The starting design is a 64-residue minibinder against a histone deacetylase domain-containing protein from Chloroflexota.

Target: MGDAGFAQIFDEFLWPLAERYCPQLLLVSAGYDAHWADPLAGIELSITGYAQMARSLKSLADILCEGRLVFTLEGGYNLDVLSLSVLNTFKALLGDGDIIDPLGPAQTPEQPIDDLLEHLKGVHRLL

Starting binder: MNYVRFVIETLDGRELAVELDKDGTIRIFDEDDNLLSESDDPAEELAKIFKKFGVLKILIIRLR

The two are predicted to dock like this:
């Protein structure tokens, strides 16, 4: 699962659930240690994927909780991925559309996640 | 928003503050708000700081 799978989870699960819950603050436990060059638990994200998630979380916080958003980051020691992903998170929070990803996308096609999403939607009673 | 600010907890237990302005200037402060560095190349500067001090945790707070 990688960039497309996480985008699908955000659009079909996270946003509807957040809109129903109406949070006053978003707390994000962010891990930049599942990059496709050193994958973790079958996750192959790109630096671009991390940046896209940061943009989505900023937009969600702006809409639901007056922009109140906290990232706490810990994890792997791929310092190139970490520094660039933190910078891109900064850019997202400043409204800068230009992300930096010199490593590019994952080389392996993603597996469909429709069964996972159906299960999550069932558990949380989403359409 | 003209800048963002975040806090780094280093491996040796210090807290550094980092600010990035819209113009691309990055500034690094120690726990006493002393300026440690200033650069117009934030990607390079972040990589240097992460390598020099080590990173245990990063906290980014946006309350506006």
């Amino acid at each position: 699962m990688g960039d497309a799978g996480f985008a699908q989870i955000f659009d079909e699960f996270l946003w509807p659930l957040a809109e129903r819950y109406c949070p006053q603050l978003l707390l994000v436990s962010a891990g930049y240690d599942a990059h496709w060059a050193d994958p973790l638990a079958g996750i192959e994200l790109s630096i671009t994927g991390y940046a896209q998630m940061a943009r989505s979380l900023k937009s969600l916080a702006d809409i639901l909780c007056e922009g109140r958003l906290v990232f706490t980051l810990e994890g792997g020691y791929n310092l190139d991925v970490l520094s660039l992903s933190v910078l891109n998170t900064f850019k997202a929070l400043l409204g800068d559309g230009d992300i930096i990803d010199p490593l590019g996308p994952a080389q392996t096609p993603e597996q469909p996640i429709d069964d996972l999403l159906e299960h999550l939607k069932g558990v949380h009673r989403l359409l | 928003m003209n800048y963002v600010r975040f806090v780094i907890e280093t491996l040796d237990g210090r807290e550094l503050a980092v600010e990035l302005d819209k113009d691309g200037t990055i500034r690094i402060f120690d726990e006493d708000d002393n300026l440690l560095s200033e650069s117009d190349d934030p990607a390079e500067e972040l990589a240097k700081i992460f390598k020099k001090f080590g990173v245990l945790k990063i906290l980014i707070i946006r309350l506006r």

The binder's last strand pairs with a target strand, with backbone hydrogen bonds from I58, I60 and R62 to target L73, F71 and L69. Beside this seam, binder V4, F6, L20, P42, L46 and F50 cover the largely hydrophobic face of a target helix, from L82 to L94. Every structure and outcome here comes from computation, not from an assay.

## Positions 20 and 47

The L20Y, A47L variant shows improved predicted binding. On the binder's second strand, Y20 keeps leucine's contacts with target F90 and L94 and also reaches L87. On the binder helix, A47 only grazed target S83, whereas L47 rests against L79 and D80. Both larger side chains plausibly bury more surface, though their contributions cannot be separated. This becomes the parent.

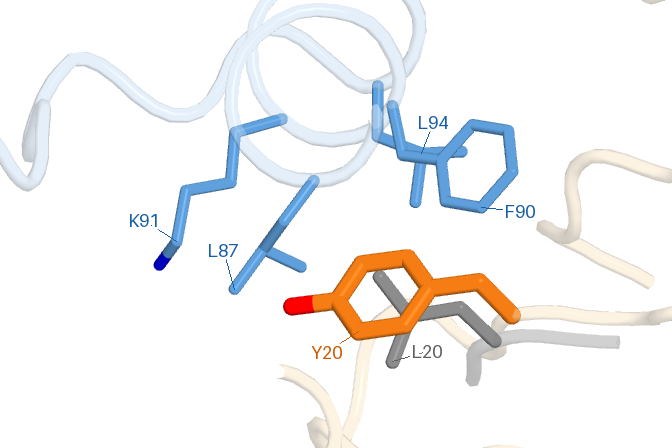
L20Y beside target L87, F90, K91 and L94, with the old side chain gray, the new one orange and target residues blue. Here and below, any dashes link polar atoms that lie close in one sampled model; the discussion ignores those that don't recur across predictions.

## Positions 57 and 62

Given K57N and R62A, the variant is expected to roughly equal the parent, which stays. N57 hydrogen-bonds to target T72. A62 gives up arginine's salt bridge to target D62 and hydrogen bond to G67, but keeps the backbone pairing with L69. It also escapes the like charge of target K58, which may offset the losses.

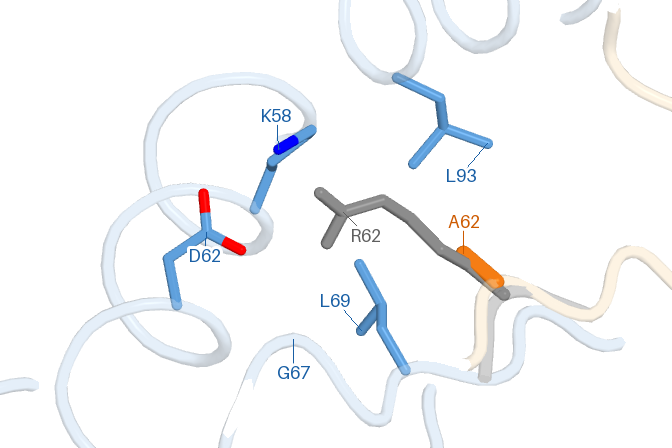
R62A with target K58, D62, G67, L69 and L93.

## Positions 46 and 57

The binder bearing L46T and K57I is predicted to engage the target less tightly, and is dropped. Helix residue 46 trades target L87 for S83, while I57 merely brushes L73. A polar hydroxyl may sit poorly against this greasy helix face, although K57I could share the blame.

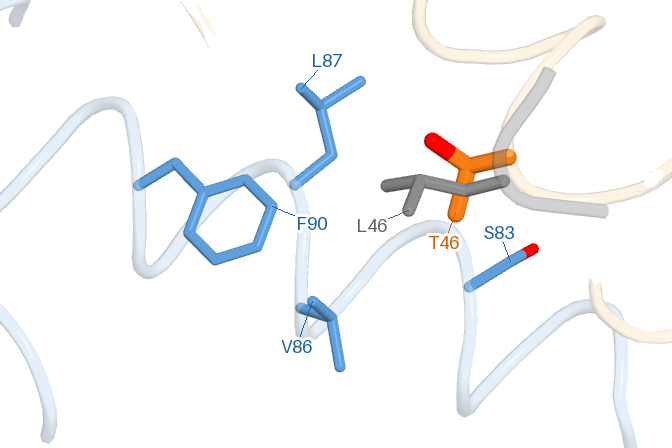
L46T with target S83, V86, L87 and F90.

## Positions 2 and 21

With N2Y and D21E, modelled binding is about as strong as the parent's. Both positions only skim target L94 before and after, so the added bulk finds little to hold. Neither is kept.

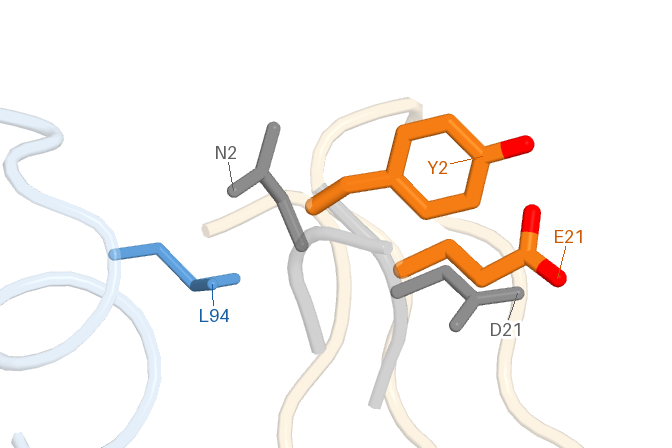
N2Y and D21E near target L94.

## Positions 2, 6 and 8

The binder with N2D, F6A and I8V is predicted to outbind the parent. On the first strand, A6 keeps target F90 but loses phenylalanine's contact with V86. D2 stays peripheral, and residue 8 has no lasting contact either way. Elsewhere, binder V18 gains target F90, Y20 gains K91 and F50 regains V86. Removing the ring may let its neighbors settle closer, but no mutation is isolated. All three carry forward.

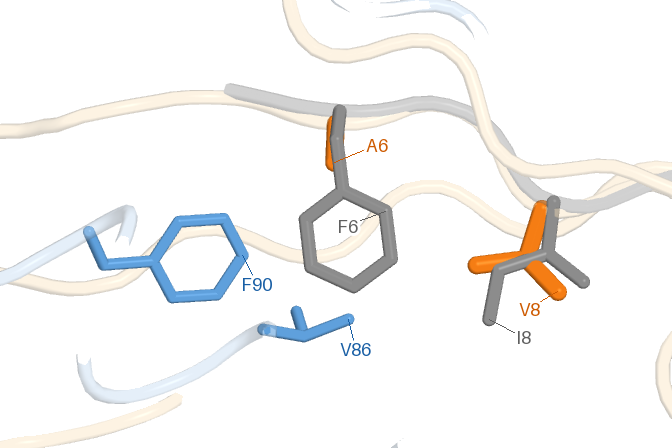
F6A and I8V with target V86 and F90.

## Back to 57 and 62

The K57H, R62A variant shows essentially unchanged predicted binding and is set aside. H57 lies against target E74, where lysine only brushed the strand. A62 again loses the salt bridge but holds target L69 and L93, suggesting that the arginine's charge is dispensable.

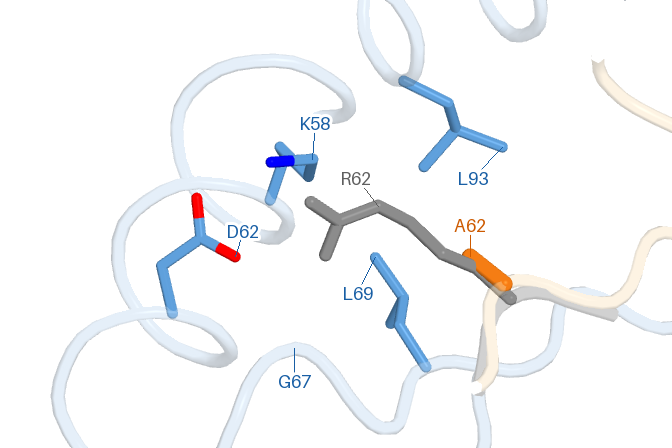
R62A among target K58, D62, G67, L69 and L93.

## Positions 42 and 59

Given P42Y and L59K, the variant is expected to stay level with the parent. In the binder helix, Y42 adds target K91 and I100 to proline's contact with L87. On the pairing strand, K59 loses leucine's packing against target V70 and T72. Gain and loss may cancel, and the parent stands.

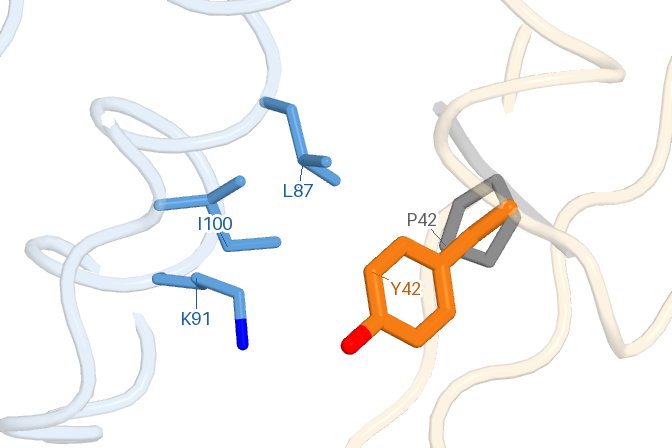
P42Y with target L87, K91 and I100.

## Positions 18 and 62

The binder bearing V18G and R62A should, by prediction, engage the target about as tightly as the parent, which remains. G18 loses valine's contact with target F90, but binder L46 picks up that ring, perhaps compensating. A62 behaves as before.

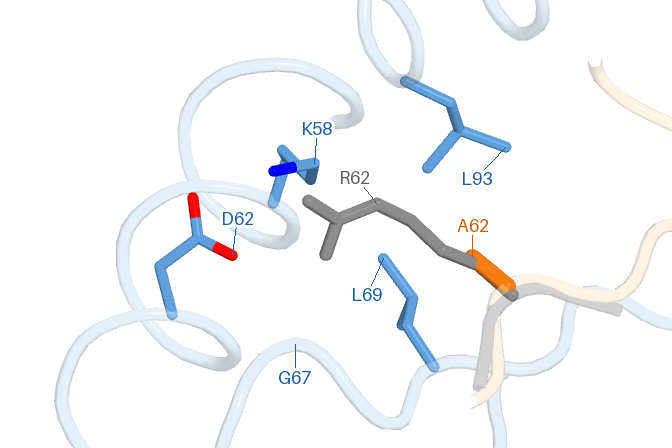
R62A alongside target K58, D62, G67, L69 and L93.

## Positions 21 and 22

For D21I with K22I, computed binding is about as strong as the parent's, and neither is retained. Two charges become hydrophobes at the end of the second strand, yet both still only graze target L94, probably too distant to be buried.

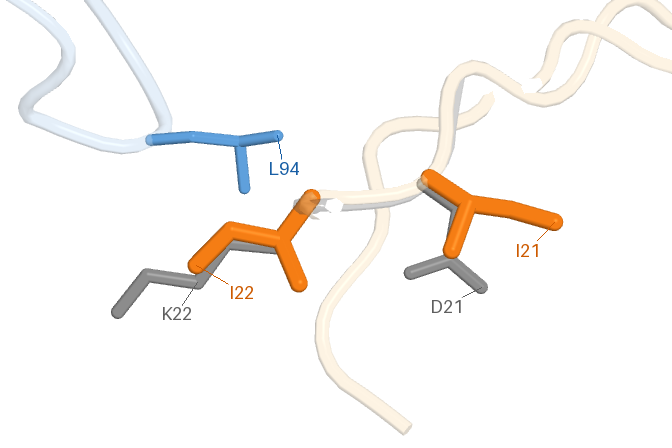
K22I and D21I near target L94.

## Positions 22 and 47

The binder with K22P and L47F matches the parent in prediction and is not adopted. Loop residue P22 closes onto target L94, which lysine only skimmed. F47 covers the same target L79 and D80 as leucine, so the ring finds no new partner.

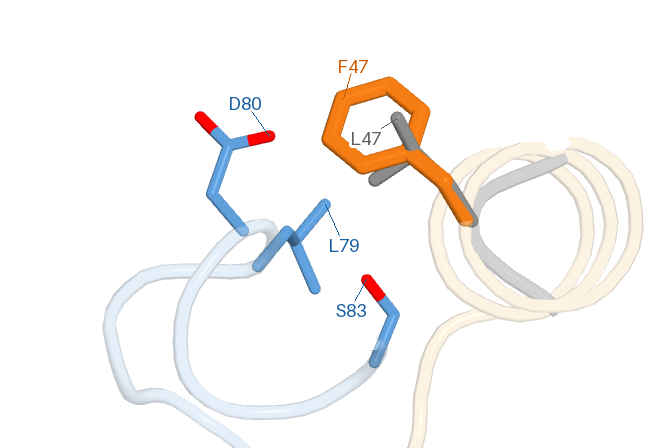
L47F with target L79, D80 and S83.

## Positions 38, 53 and 62

The E38V, F53Y, R62A variant shows little change in predicted binding, leaving the parent in place. Strand position 38 and helix position 53 make no persistent target contact with either side chain. That makes this the cleanest sign that arginine's polar contacts at 62 bring little net benefit.

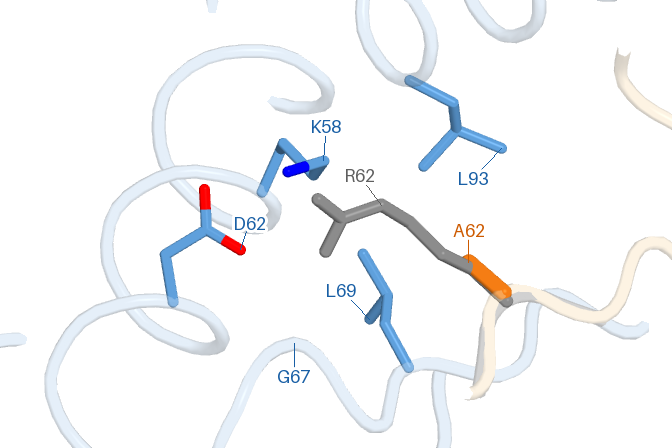
R62A facing target K58, D62, G67, L69 and L93.

## Positions 22, 56 and 59

Given K22H, L56T and L59K, the variant is expected to equal the parent, which is kept. H22 remains marginal to target L94. T56 extends the strand pairing with a backbone hydrogen bond to target G75, while K59 again loosens from V70 and T72, possibly an even trade.

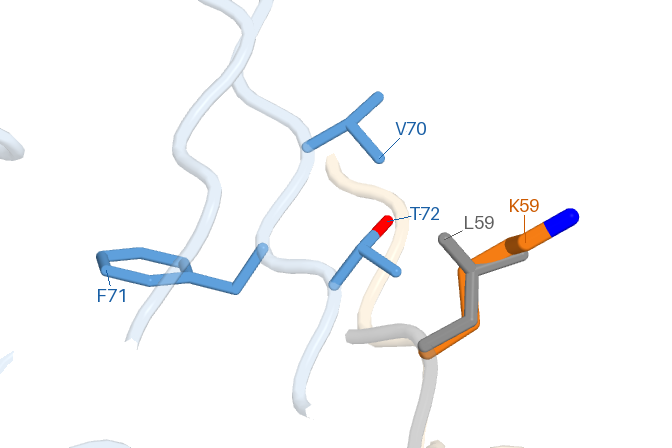
L59K with target V70, F71 and T72.

## Positions 57 and 63

The binder bearing K57E and L63A is modelled to bind about as tightly as the parent and goes no further. E57 hydrogen-bonds to target T72, as asparagine did, but such a bond may only replace one to water. Loop residue 63 barely reaches target G67 either way.

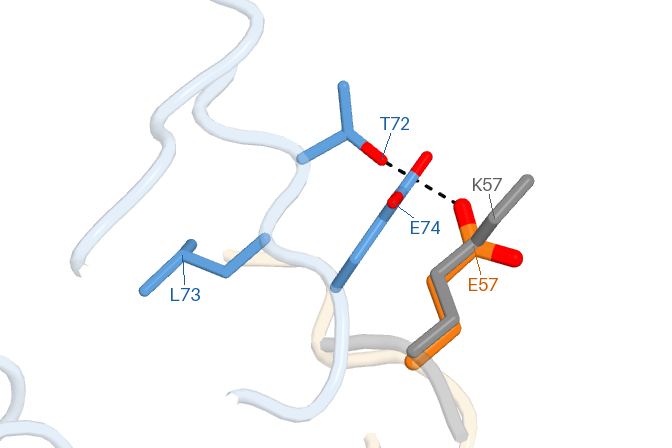
K57E with target T72, L73 and E74.

## Positions 56 and 63

With L56K and L63I, predicted binding is again comparable, so the parent holds. K56 makes the backbone bond to target G75 that leucine lacked, and I63 moves from a glancing contact to packing against target R68 and V70. The contacts do not explain why these additions bring no gain.

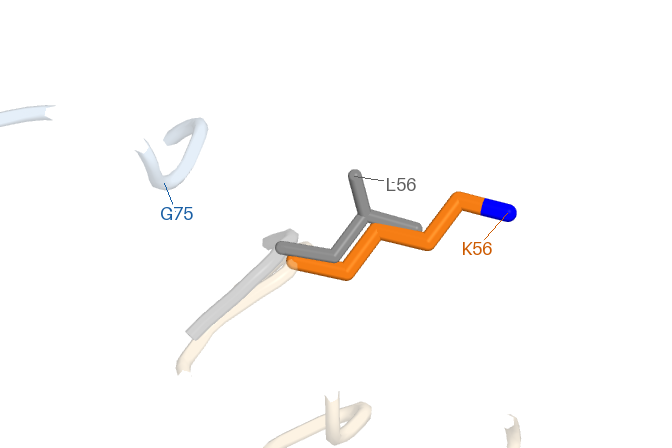
L56K with target G75.

## Positions 47 and 62

The binder with L47V and R62L is predicted to match the parent and is not kept. The shorter V47 retreats from target L79 and D80, so full packing there seems unnecessary in this background. L62, like alanine, keeps the backbone bond to target L69 and contacts L69 and L93.

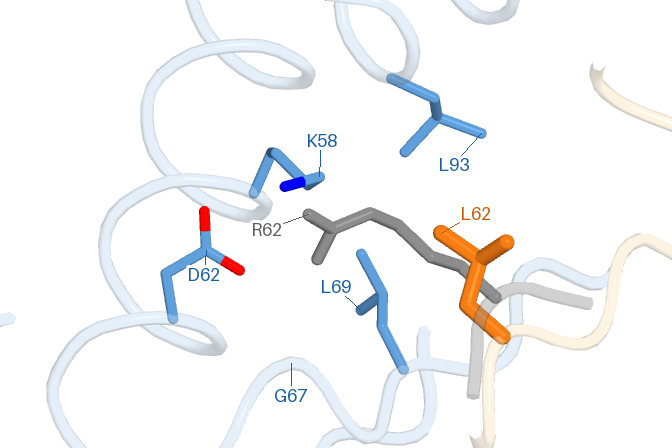
R62L with target K58, D62, G67, L69 and L93.

## Positions 46, 51 and 62

The L46V, K51L, R62W variant shows about the same predicted binding, and the parent stays. L51 touches target L79 as lysine did, and W62 trades the salt bridge for reach to target L94. V46 shifts from target L87 to S83, just as threonine did, so that shift alone is unlikely to explain the earlier decline. Polarity fits better, though the accompanying mutations differ.

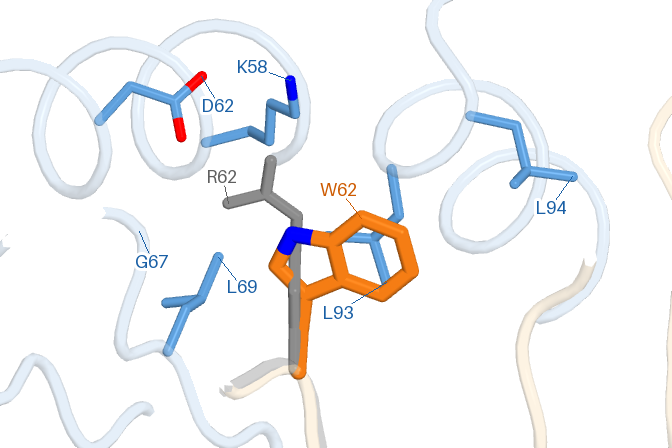
R62W with target K58, D62, G67, L69, L93 and L94.

## Positions 2 and 3

Given D2G and Y3N, the variant is expected to perform like the parent and is passed over. These N-terminal residues only brush target L94 before and after, so removing a charge and a ring disturbs little.

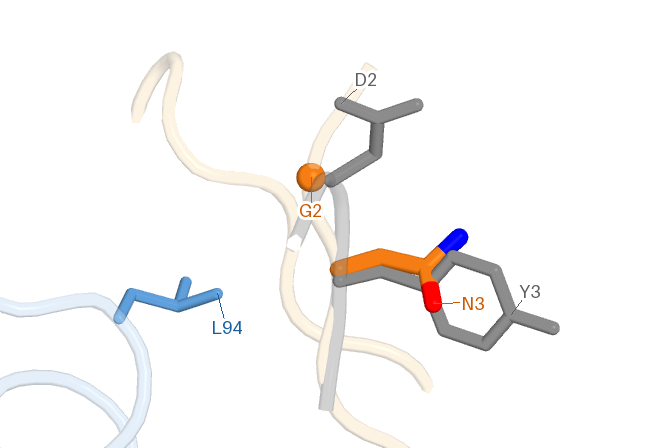
D2G and Y3N near target L94.

## Positions 3 and 50

The binder bearing Y3V and F50Y is predicted to engage the target more tightly than the parent. V3 remains peripheral to target L94. On the binder helix, Y50 keeps target L79, L82 and S83 but releases V86. Binder L46 and I58 take up V86, and L46 also gains F90. This repacking may underlie the gain, though neither mutation is tested alone. Both are kept.

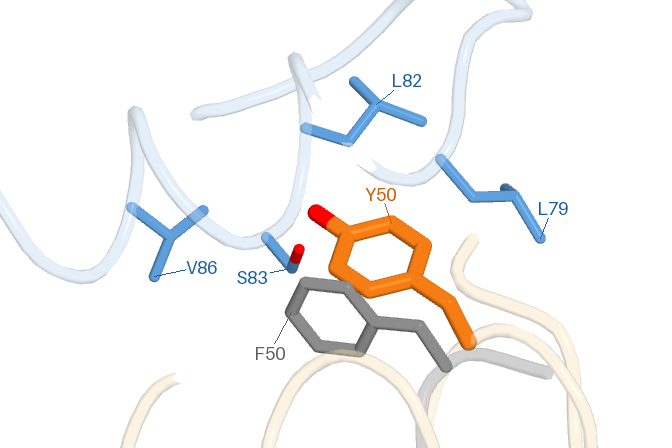
F50Y with target L79, L82, S83 and V86.

## What the target wants

The last variant is the best overall, carrying N2D, Y3V, F6A, I8V, L20Y, A47L and F50Y. It has a confidently modelled interface and is predicted to bind far better than the start.

Final binder: MDVVRAVVETLDGRELAVEYDKDGTIRIFDEDDNLLSESDDPAEELLKIYKKFGVLKILIIRLR

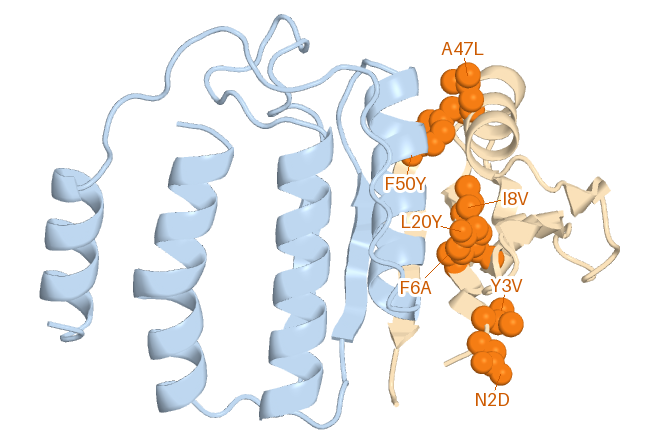
The final complex, with the target pale blue, the binder pale orange and side chains that differ from the start as orange spheres.

The predictions favor a paired strand beside a well-fitted hydrophobic patch. Binder I58, I60 and R62 supply the backbone bonds to target L73, F71 and L69. The isoleucines also pack against the target, while position 62 accepts alanine, leucine or tryptophan.

Over the target helix, the favored arrangement has tyrosine at binder 20 spanning target L87 to L94, and small nonpolar residues at 4, 6 and 18 around target F90. It puts an aliphatic residue at 46, and L47 and Y50 toward target L79. These preferences come from combined mutations, so individual credit is uncertain.

The main thing to avoid appears to be a polar residue at binder 46, with isoleucine at 57 also under suspicion. Extra hydrogen bonds at 56 and 57, or greasier side chains at 2, 21 and 22, bring no predicted gain.